The target is a DNA alkylation repair protein from Micrococcaceae.

Target sequence: MTGEFAIRRLLAADLDRALAVVRTWTAHPDEHVRRLASEGTRPYLPWAVRVPALRARPAATIPLLDALYRDPHEYVRRSVANHLNDLARHAPDAVLETAAGWLAEPDANTAWVVRHGLRTLVKKANPGALALELQINGIRSGHTEFMVEAET

Starting minibinder sequence: QRNLTDKEAKEIVAGFMEREMELSEAGDEDELRKVIAQMMEFVAENGFSRKEIYIIMDFATAARDGDLEDAKELYKKFLS

A model of the two together, with the target as the first chain:
């Protein structure tokens, strides 16, 4: 699949124009195009050349993830979670804010997406990530509870 | 170049995945990056399904990040 390489060249040439095009893909009827919107814009793909502009502006891709975190397809949601986790290296506060926002408007898969997306911050014992993980665990174990709002 | 069966190509990727888990566990980040790149080049040339490619991509992330339990689950999913 060469789509990720082509997108990454465009991102390197003109980040804002490339992201504007990619944003239109988050509503595309083809789930493979929607996954590409997330996967191709990841700042730290393990098998592709890095795009320094993505690292320099780590919050720039968050609107793509906001559009996709409730995607019906598992492989789109997994790409979103991995993308969120990549952002933790240089934008931990933006990651926490994003994850909290998703937990405020969840679907049945959102707890998993957030837990997977926060895994680096949790490994580092980041206090905000640990608090969100506790909130997630309460949702999973307390499925019949009356309240799902934060317990800080 | 010889045409590979789907089974033979899958076994080659499985071998890459096993090597990547070994390198990830050993913390050999430079060699891991090289092996991941070689695996992805092989995958691009050998006609895997989109579902298989996504498992392989997600495996590469798990191995790079040292998430060996997740990597093992993705490996099993790939073989099934």

All structures described here, and all gains or losses in binding, are computed estimates rather than measurements.

## Mutant 1: A37H+R50M

A37H+R50M is predicted to improve binding over the starting design. On binder helix 2, Ala37 has no stable contact, whereas the larger His37 reaches the target's Trp47. On helix 3, Met50 rests against target His32 as arginine did, but without the charge, and neighboring Lys51 gains contact with target Tyr75. Added packing may explain the gain, though neither mutation is tested alone. Both are carried forward in the working design.

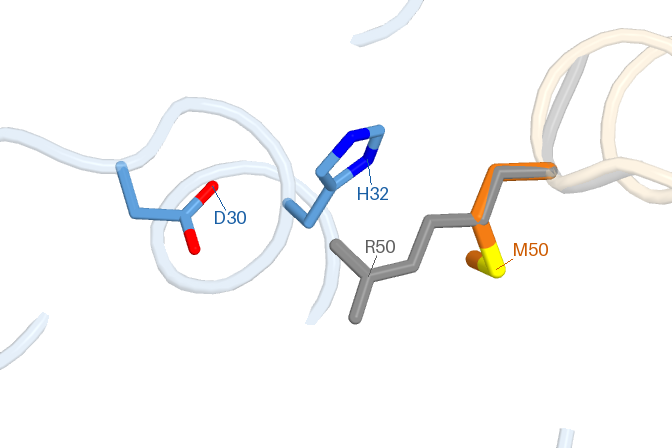
R50M beside target Asp30 and His32, with the old side chain in gray, the new one in orange and target residues in blue. Only one of the repeated predictions is pictured each time, with dashes for its possible hydrogen bonds; the description keeps to bonds found in a majority of the models.

## Mutant 2: H37Y+K51I+Y54T

H37Y+K51I+Y54T is predicted to impair binding severely relative to the working design. Tyr37 only grazes target Trp47, while Ile51 maintains contact with target Tyr75. On helix 3, Thr54 still meets target Arg35 and Tyr75 but loses tyrosine's hydrogen bond and packing with target His32. Threonine also has a hydroxyl, but is probably too short to deliver it there.

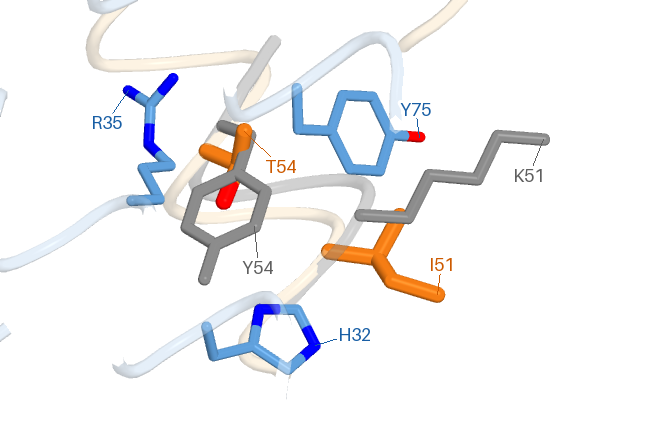
Y54T and K51I with target His32, Arg35 and Tyr75.

## Mutant 3: H37N+R64H

Together, H37N+R64H are predicted to diminish binding greatly. The mutant cannot be placed reliably on the target, so its contacts are unknown. In the working design, Arg64 on helix 3 lies against target Tyr44 and Pro46, hydrogen-bonds to the Tyr44 backbone and forms a salt bridge with target Asp86. Histidine, shorter and mostly neutral, is unlikely to do all this, and Asn37 gives up the ring that met target Trp47.

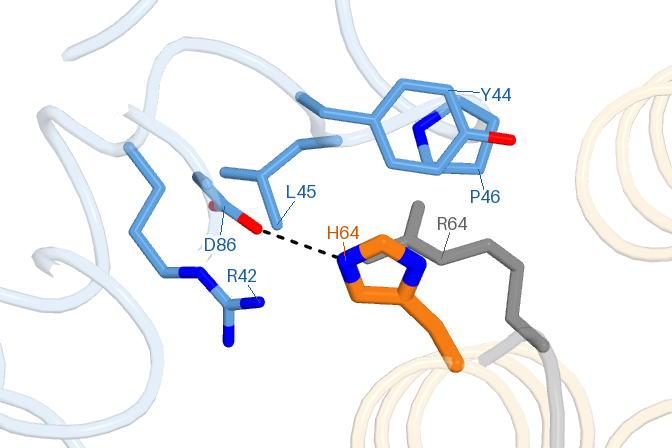
R64H with target Arg42, Tyr44, Leu45, Pro46 and Asp86.

## Mutant 4: H37A+D58M+L74F

The combination H37A+D58M+L74F is predicted to impair binding sharply, and again no dependable arrangement emerges. Asp58 on helix 3 had formed salt bridges with target Arg35 and Arg78, which methionine cannot do. That loss is a plausible cause, but the mutant also removes the His37 ring and enlarges Leu74, a helix 4 residue next to target Arg78.

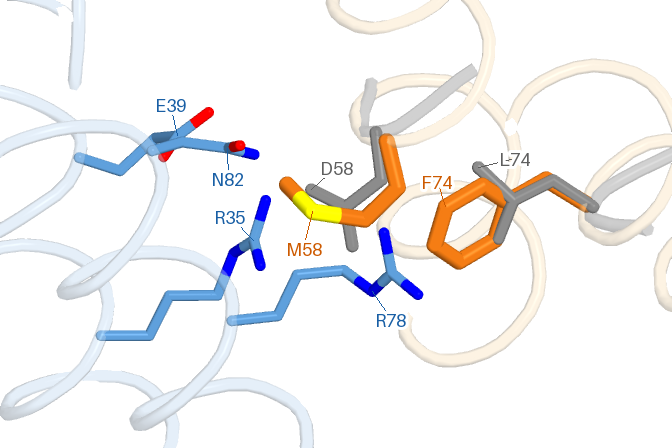
D58M and L74F overlaid on the working design's pose, with target Arg35, Glu39, Arg78 and Asn82.

## Mutant 5: Q1S+A44M+M57Q

Q1S+A44M+M57Q is predicted to boost binding. On helix 3, Gln57 preserves methionine's contact with target Trp47 and adds hydrogen bonds to target Glu4 and Arg35. An amide both donates and accepts hydrogen bonds, which may suit a spot flanked by opposite charges. On helix 2, Met44 reaches target Phe5, where alanine had touched target Met1. Binder residue 1 has no lasting contact before or after. The individual contributions are unresolved, and all three mutations join the working design.

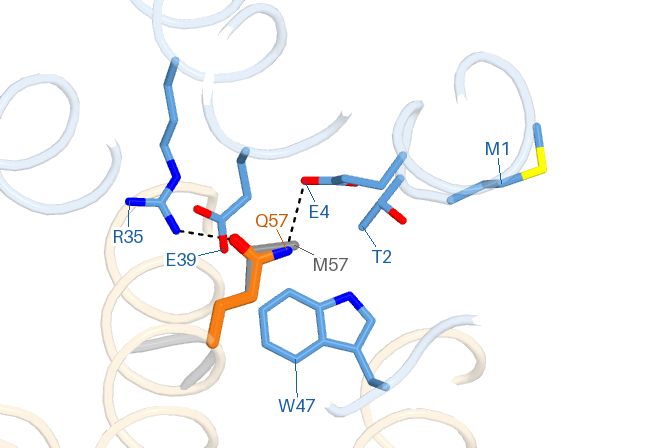
M57Q with target Glu4, Arg35, Glu39 and Trp47.

## Mutant 6: M40S+D58E+A60F

Introducing M40S+D58E+A60F is predicted to diminish binding strongly against the new working design. Ser40 on helix 2 surrenders most of methionine's contact with target Trp47, although Phe60 on helix 3 touches both that ring and target Pro46. Glu58 retains the salt bridge to target Arg35 and adds a hydrogen bond to target Asn82. Elsewhere, binder Tyr54 parts from target His32 and binder Asp70 from target Arg78, suggesting that the larger side chains alter how the binder sits.

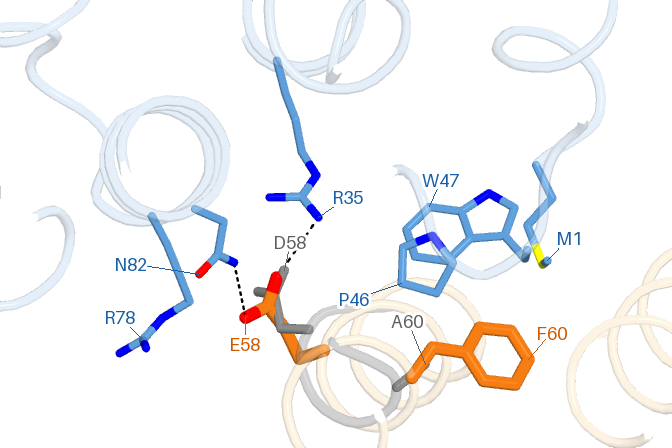
D58E and A60F with target Arg35, Pro46, Trp47, Arg78 and Asn82.

## Mutant 7: Q57V+A60V

Q57V+A60V is predicted to impair binding greatly, leaving no trustworthy model of the complex. Both original residues lie against target Trp47. Valine cannot make the hydrogen bonds of Gln57, and its branched side chain is less favorable in a helix than glutamine or alanine. Either effect could contribute.

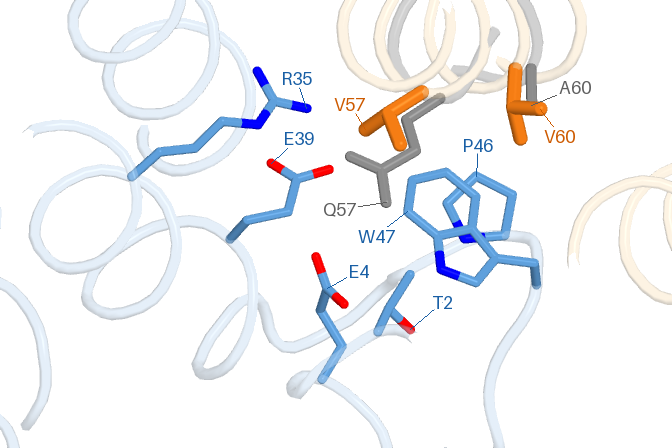
Q57V and A60V overlaid on the working design's pose, with target Glu4, Arg35, Pro46 and Trp47.

## Mutant 8: Q57R+K77E

The pair Q57R+K77E is predicted to diminish binding sharply. Arg57 stays against target Trp47 and forms salt bridges with target Glu4 and Glu39, but brings positive charge close to target Arg35, formerly a hydrogen-bond partner. On helix 4, Lys77 had paired with target Glu74. Glu77 pairs instead with target Arg78, which loses its bridge to binder Asp70. The new ion pairs apparently fail to offset the repulsion and the broken partnerships.

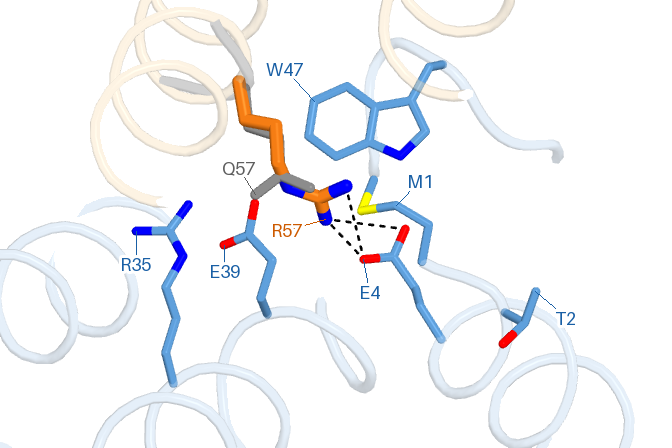
Q57R with target Glu4, Arg35, Glu39 and Trp47.

## Mutant 9: D58E+L74F

D58E+L74F is predicted to impair binding. Phe74 makes fuller contact with target Arg78 than leucine did, and Glu58 again adds a hydrogen bond to target Asn82 while holding target Arg35. Yet binder Tyr54 loses target His32, and binder Asp70 loses target Arg78. The same losses accompany D58E in mutant 6, hinting that one extra methylene disturbs the surrounding interactions.

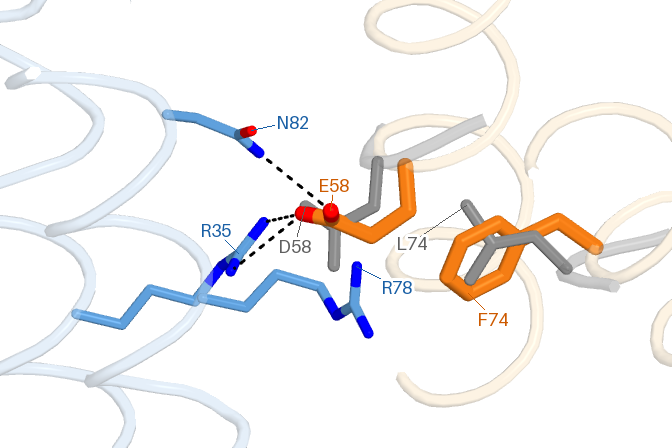
D58E and L74F with target Arg35, Arg78 and Asn82.

## Mutant 10: A60V+D65A

The mutations A60V+D65A are predicted to diminish binding severely. At the end of helix 3, Asp65 had a salt bridge to target Arg119 and a backbone hydrogen bond to target Lys123; Ala65 merely brushes that lysine. Val60 touches target Pro46 as well as Trp47, but binder Ile36 loses contact with both. Added bulk at position 60 may therefore displace existing packing.

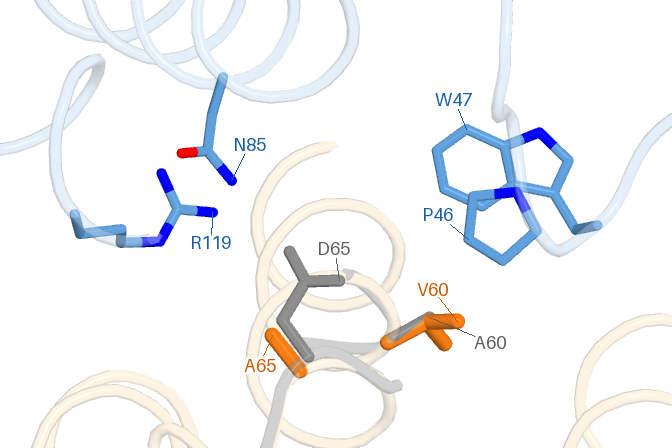
A60V and D65A with target Pro46, Trp47, Asn85 and Arg119.

## Mutant 11: Q57I+T61N+D70A

Q57I+T61N+D70A is predicted to impair binding heavily, and the binder's position becomes uncertain. Isoleucine lacks the amide of Gln57, and alanine cannot replace the salt bridge from Asp70 on helix 4 to target Arg78. Thr61 on helix 3 had hydrogen-bonded to target Arg42 and rested against target Asn82, a fit that asparagine may not reproduce. These possible costs cannot be separated.

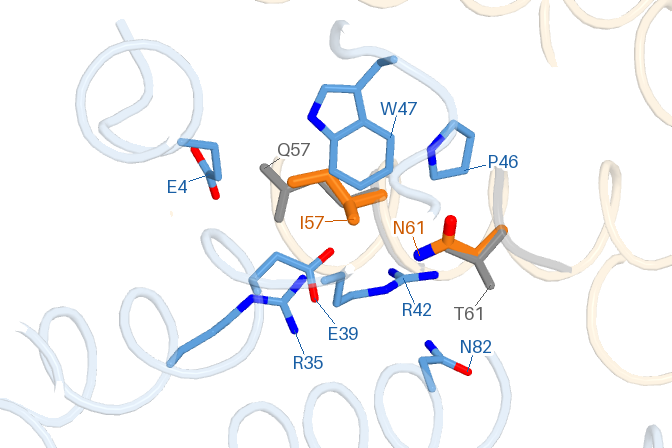
Q57I and T61N overlaid on the working design's pose, with target Glu4, Arg35, Arg42, Trp47 and Asn82.

## Mutant 12: H37W+D65N+D67E

Combining H37W+D65N+D67E is predicted to diminish binding greatly. Trp37 extends across target Trp47 and Ala48, but neutral Asn65 loses the salt bridge to target Arg119. In the following binder loop, Asp67 had bridged target Arg119 and Lys123, whereas Glu67 holds only Arg119. Binder Asp70 also separates from target Arg78. The lost charge pairing probably outweighs any benefit from the larger ring.

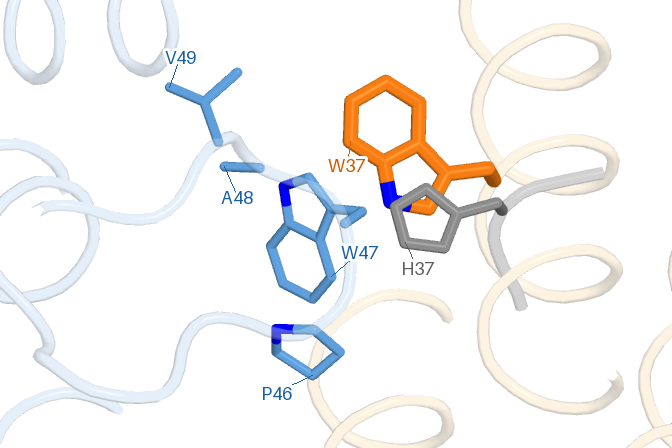
H37W with target Pro46, Trp47, Ala48 and Val49.

## Mutant 13: R33N+A60E+D70E

R33N+A60E+D70E is predicted to impair binding. Position 33 on helix 2 has no persistent contact in either form. Glu70 keeps the bridge to target Arg78 and adds a hydrogen bond to target His116. Glu60 touches target Trp47 as alanine did, but placing a carboxylate beside that ring may cost favorable hydration. Packing also disappears between binder Asp58 and target Arg78, and between binder Arg64 and target Tyr44.

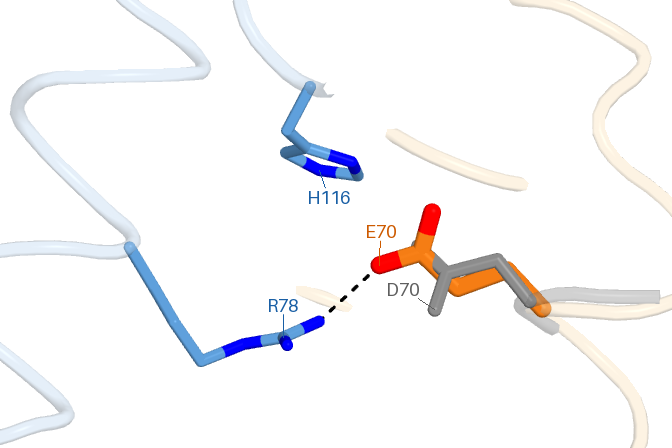
D70E with target Arg78 and His116.

## Mutant 14: R64K+D65N

The double mutation R64K+D65N is predicted to diminish binding. Lys64 retains the positive charge and the contact with target Pro46, but loses target Tyr44 and Asp86, suggesting that arginine's reach and branched tip matter. Asn65 again forfeits the bridge to target Arg119. A new hydrogen bond from binder His37 to the target's Pro46 backbone does not appear to compensate.

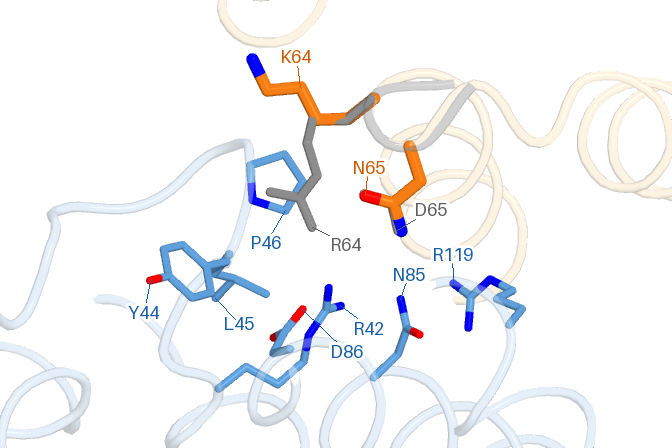
R64K and D65N with target Tyr44, Pro46, Asn85, Asp86 and Arg119.

## Mutant 15: D65Q+D67E

D65Q+D67E is predicted to impair binding. Gln65 exchanges the salt bridge to target Arg119 for a hydrogen bond, while Glu67 keeps the bridges to target Arg119 and Lys123. Binder Arg64 leaves target Tyr44 and trades one like-charged neighbor, target Arg42, for another, target Arg50. As in the other mutants that neutralize Asp65, the missing charge is a likely contributor.

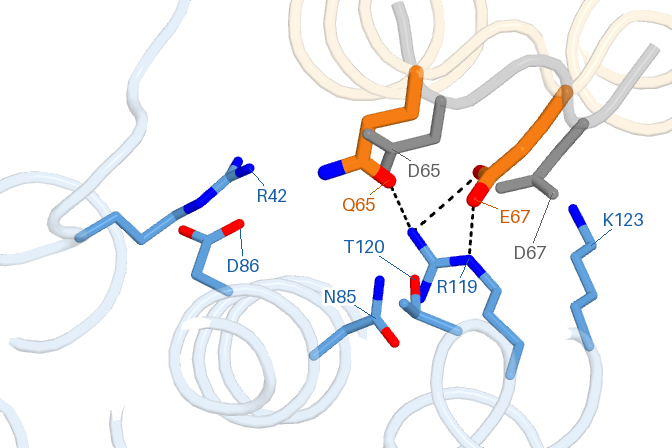
D65Q and D67E with target Arg42, Asp86, Arg119 and Lys123.

## Mutant 16: Y54D+T61R

Y54D+T61R is predicted to diminish binding drastically, and the mutant has no reliable placement. Aspartate removes the Tyr54 ring that lay against target His32, Arg35 and Tyr75. Arg61 would put a long, positive side chain where threonine hydrogen-bonded to target Arg42. Lost packing, crowding and repulsion are all plausible causes.

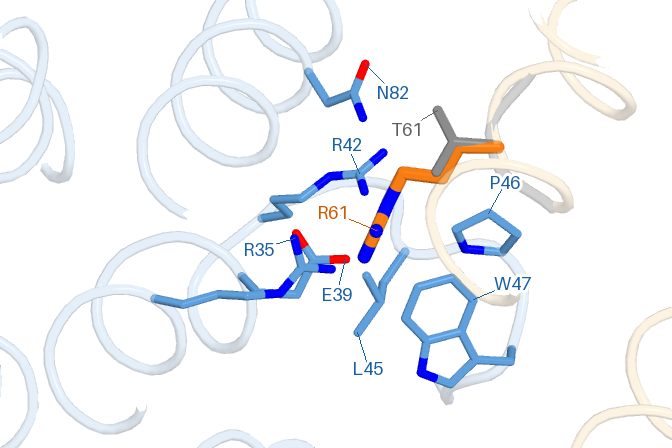
T61R overlaid on the working design's pose, with target Arg35, Glu39, Arg42, Trp47 and Asn82.

## The final design

Mutant 5 is the best design overall. It carries Q1S+A37H+A44M+R50M+M57Q, which together are predicted to improve binding greatly over the start, and its interface is modelled with confidence.

Final sequence: SRNLTDKEAKEIVAGFMEREMELSEAGDEDELRKVIHQMMEFVMENGFSMKEIYIIQDFATAARDGDLEDAKELYKKFLS

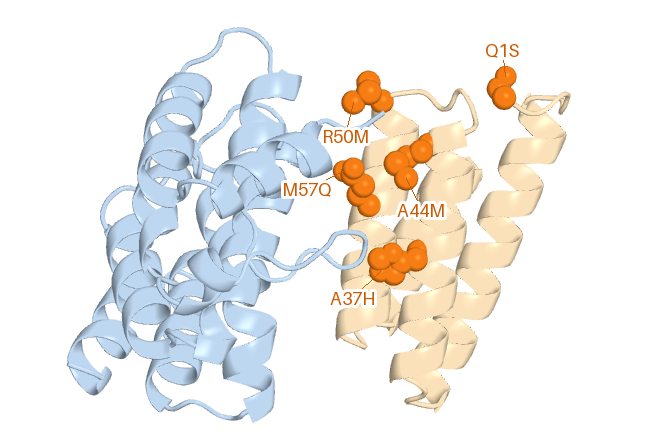
The final complex, with the target in pale blue, the binder in pale orange and side chains that differ from the start as orange spheres.

## What the predictions favor

Every mutant combines mutations, so preferences at single positions are inferences. Around the target's Pro46 and Trp47, the predictions favor a close-fitting cover of binder Ile36, His37, Met40 and a small Ala60. Binder Met44 and Met50 add flexible, nonpolar contacts with target Phe5 and His32, respectively.

Along helix 3, they favor a hydrogen-bonding aromatic, Tyr54, at target His32, and a neutral amide, Gln57, between target Glu4 and Arg35. The short acid Asp58 pairs with target Arg35, the small polar Thr61 meets target Arg42, and Arg64 spans target Tyr44 and Asp86. Farther along, binder Asp65, Asp67 and Asp70 complement the target's basic Arg119, Lys123 and Arg78, while binder Lys77 pairs with target Glu74.

The predictions argue against shortening Tyr54 or Arg64, enlarging Ala60, lengthening Asp58, neutralizing Asp65, or placing a branched hydrophobic or positive side chain at position 57. They favor additions that leave this network intact, since new contacts repeatedly fail to compensate for the ones lost.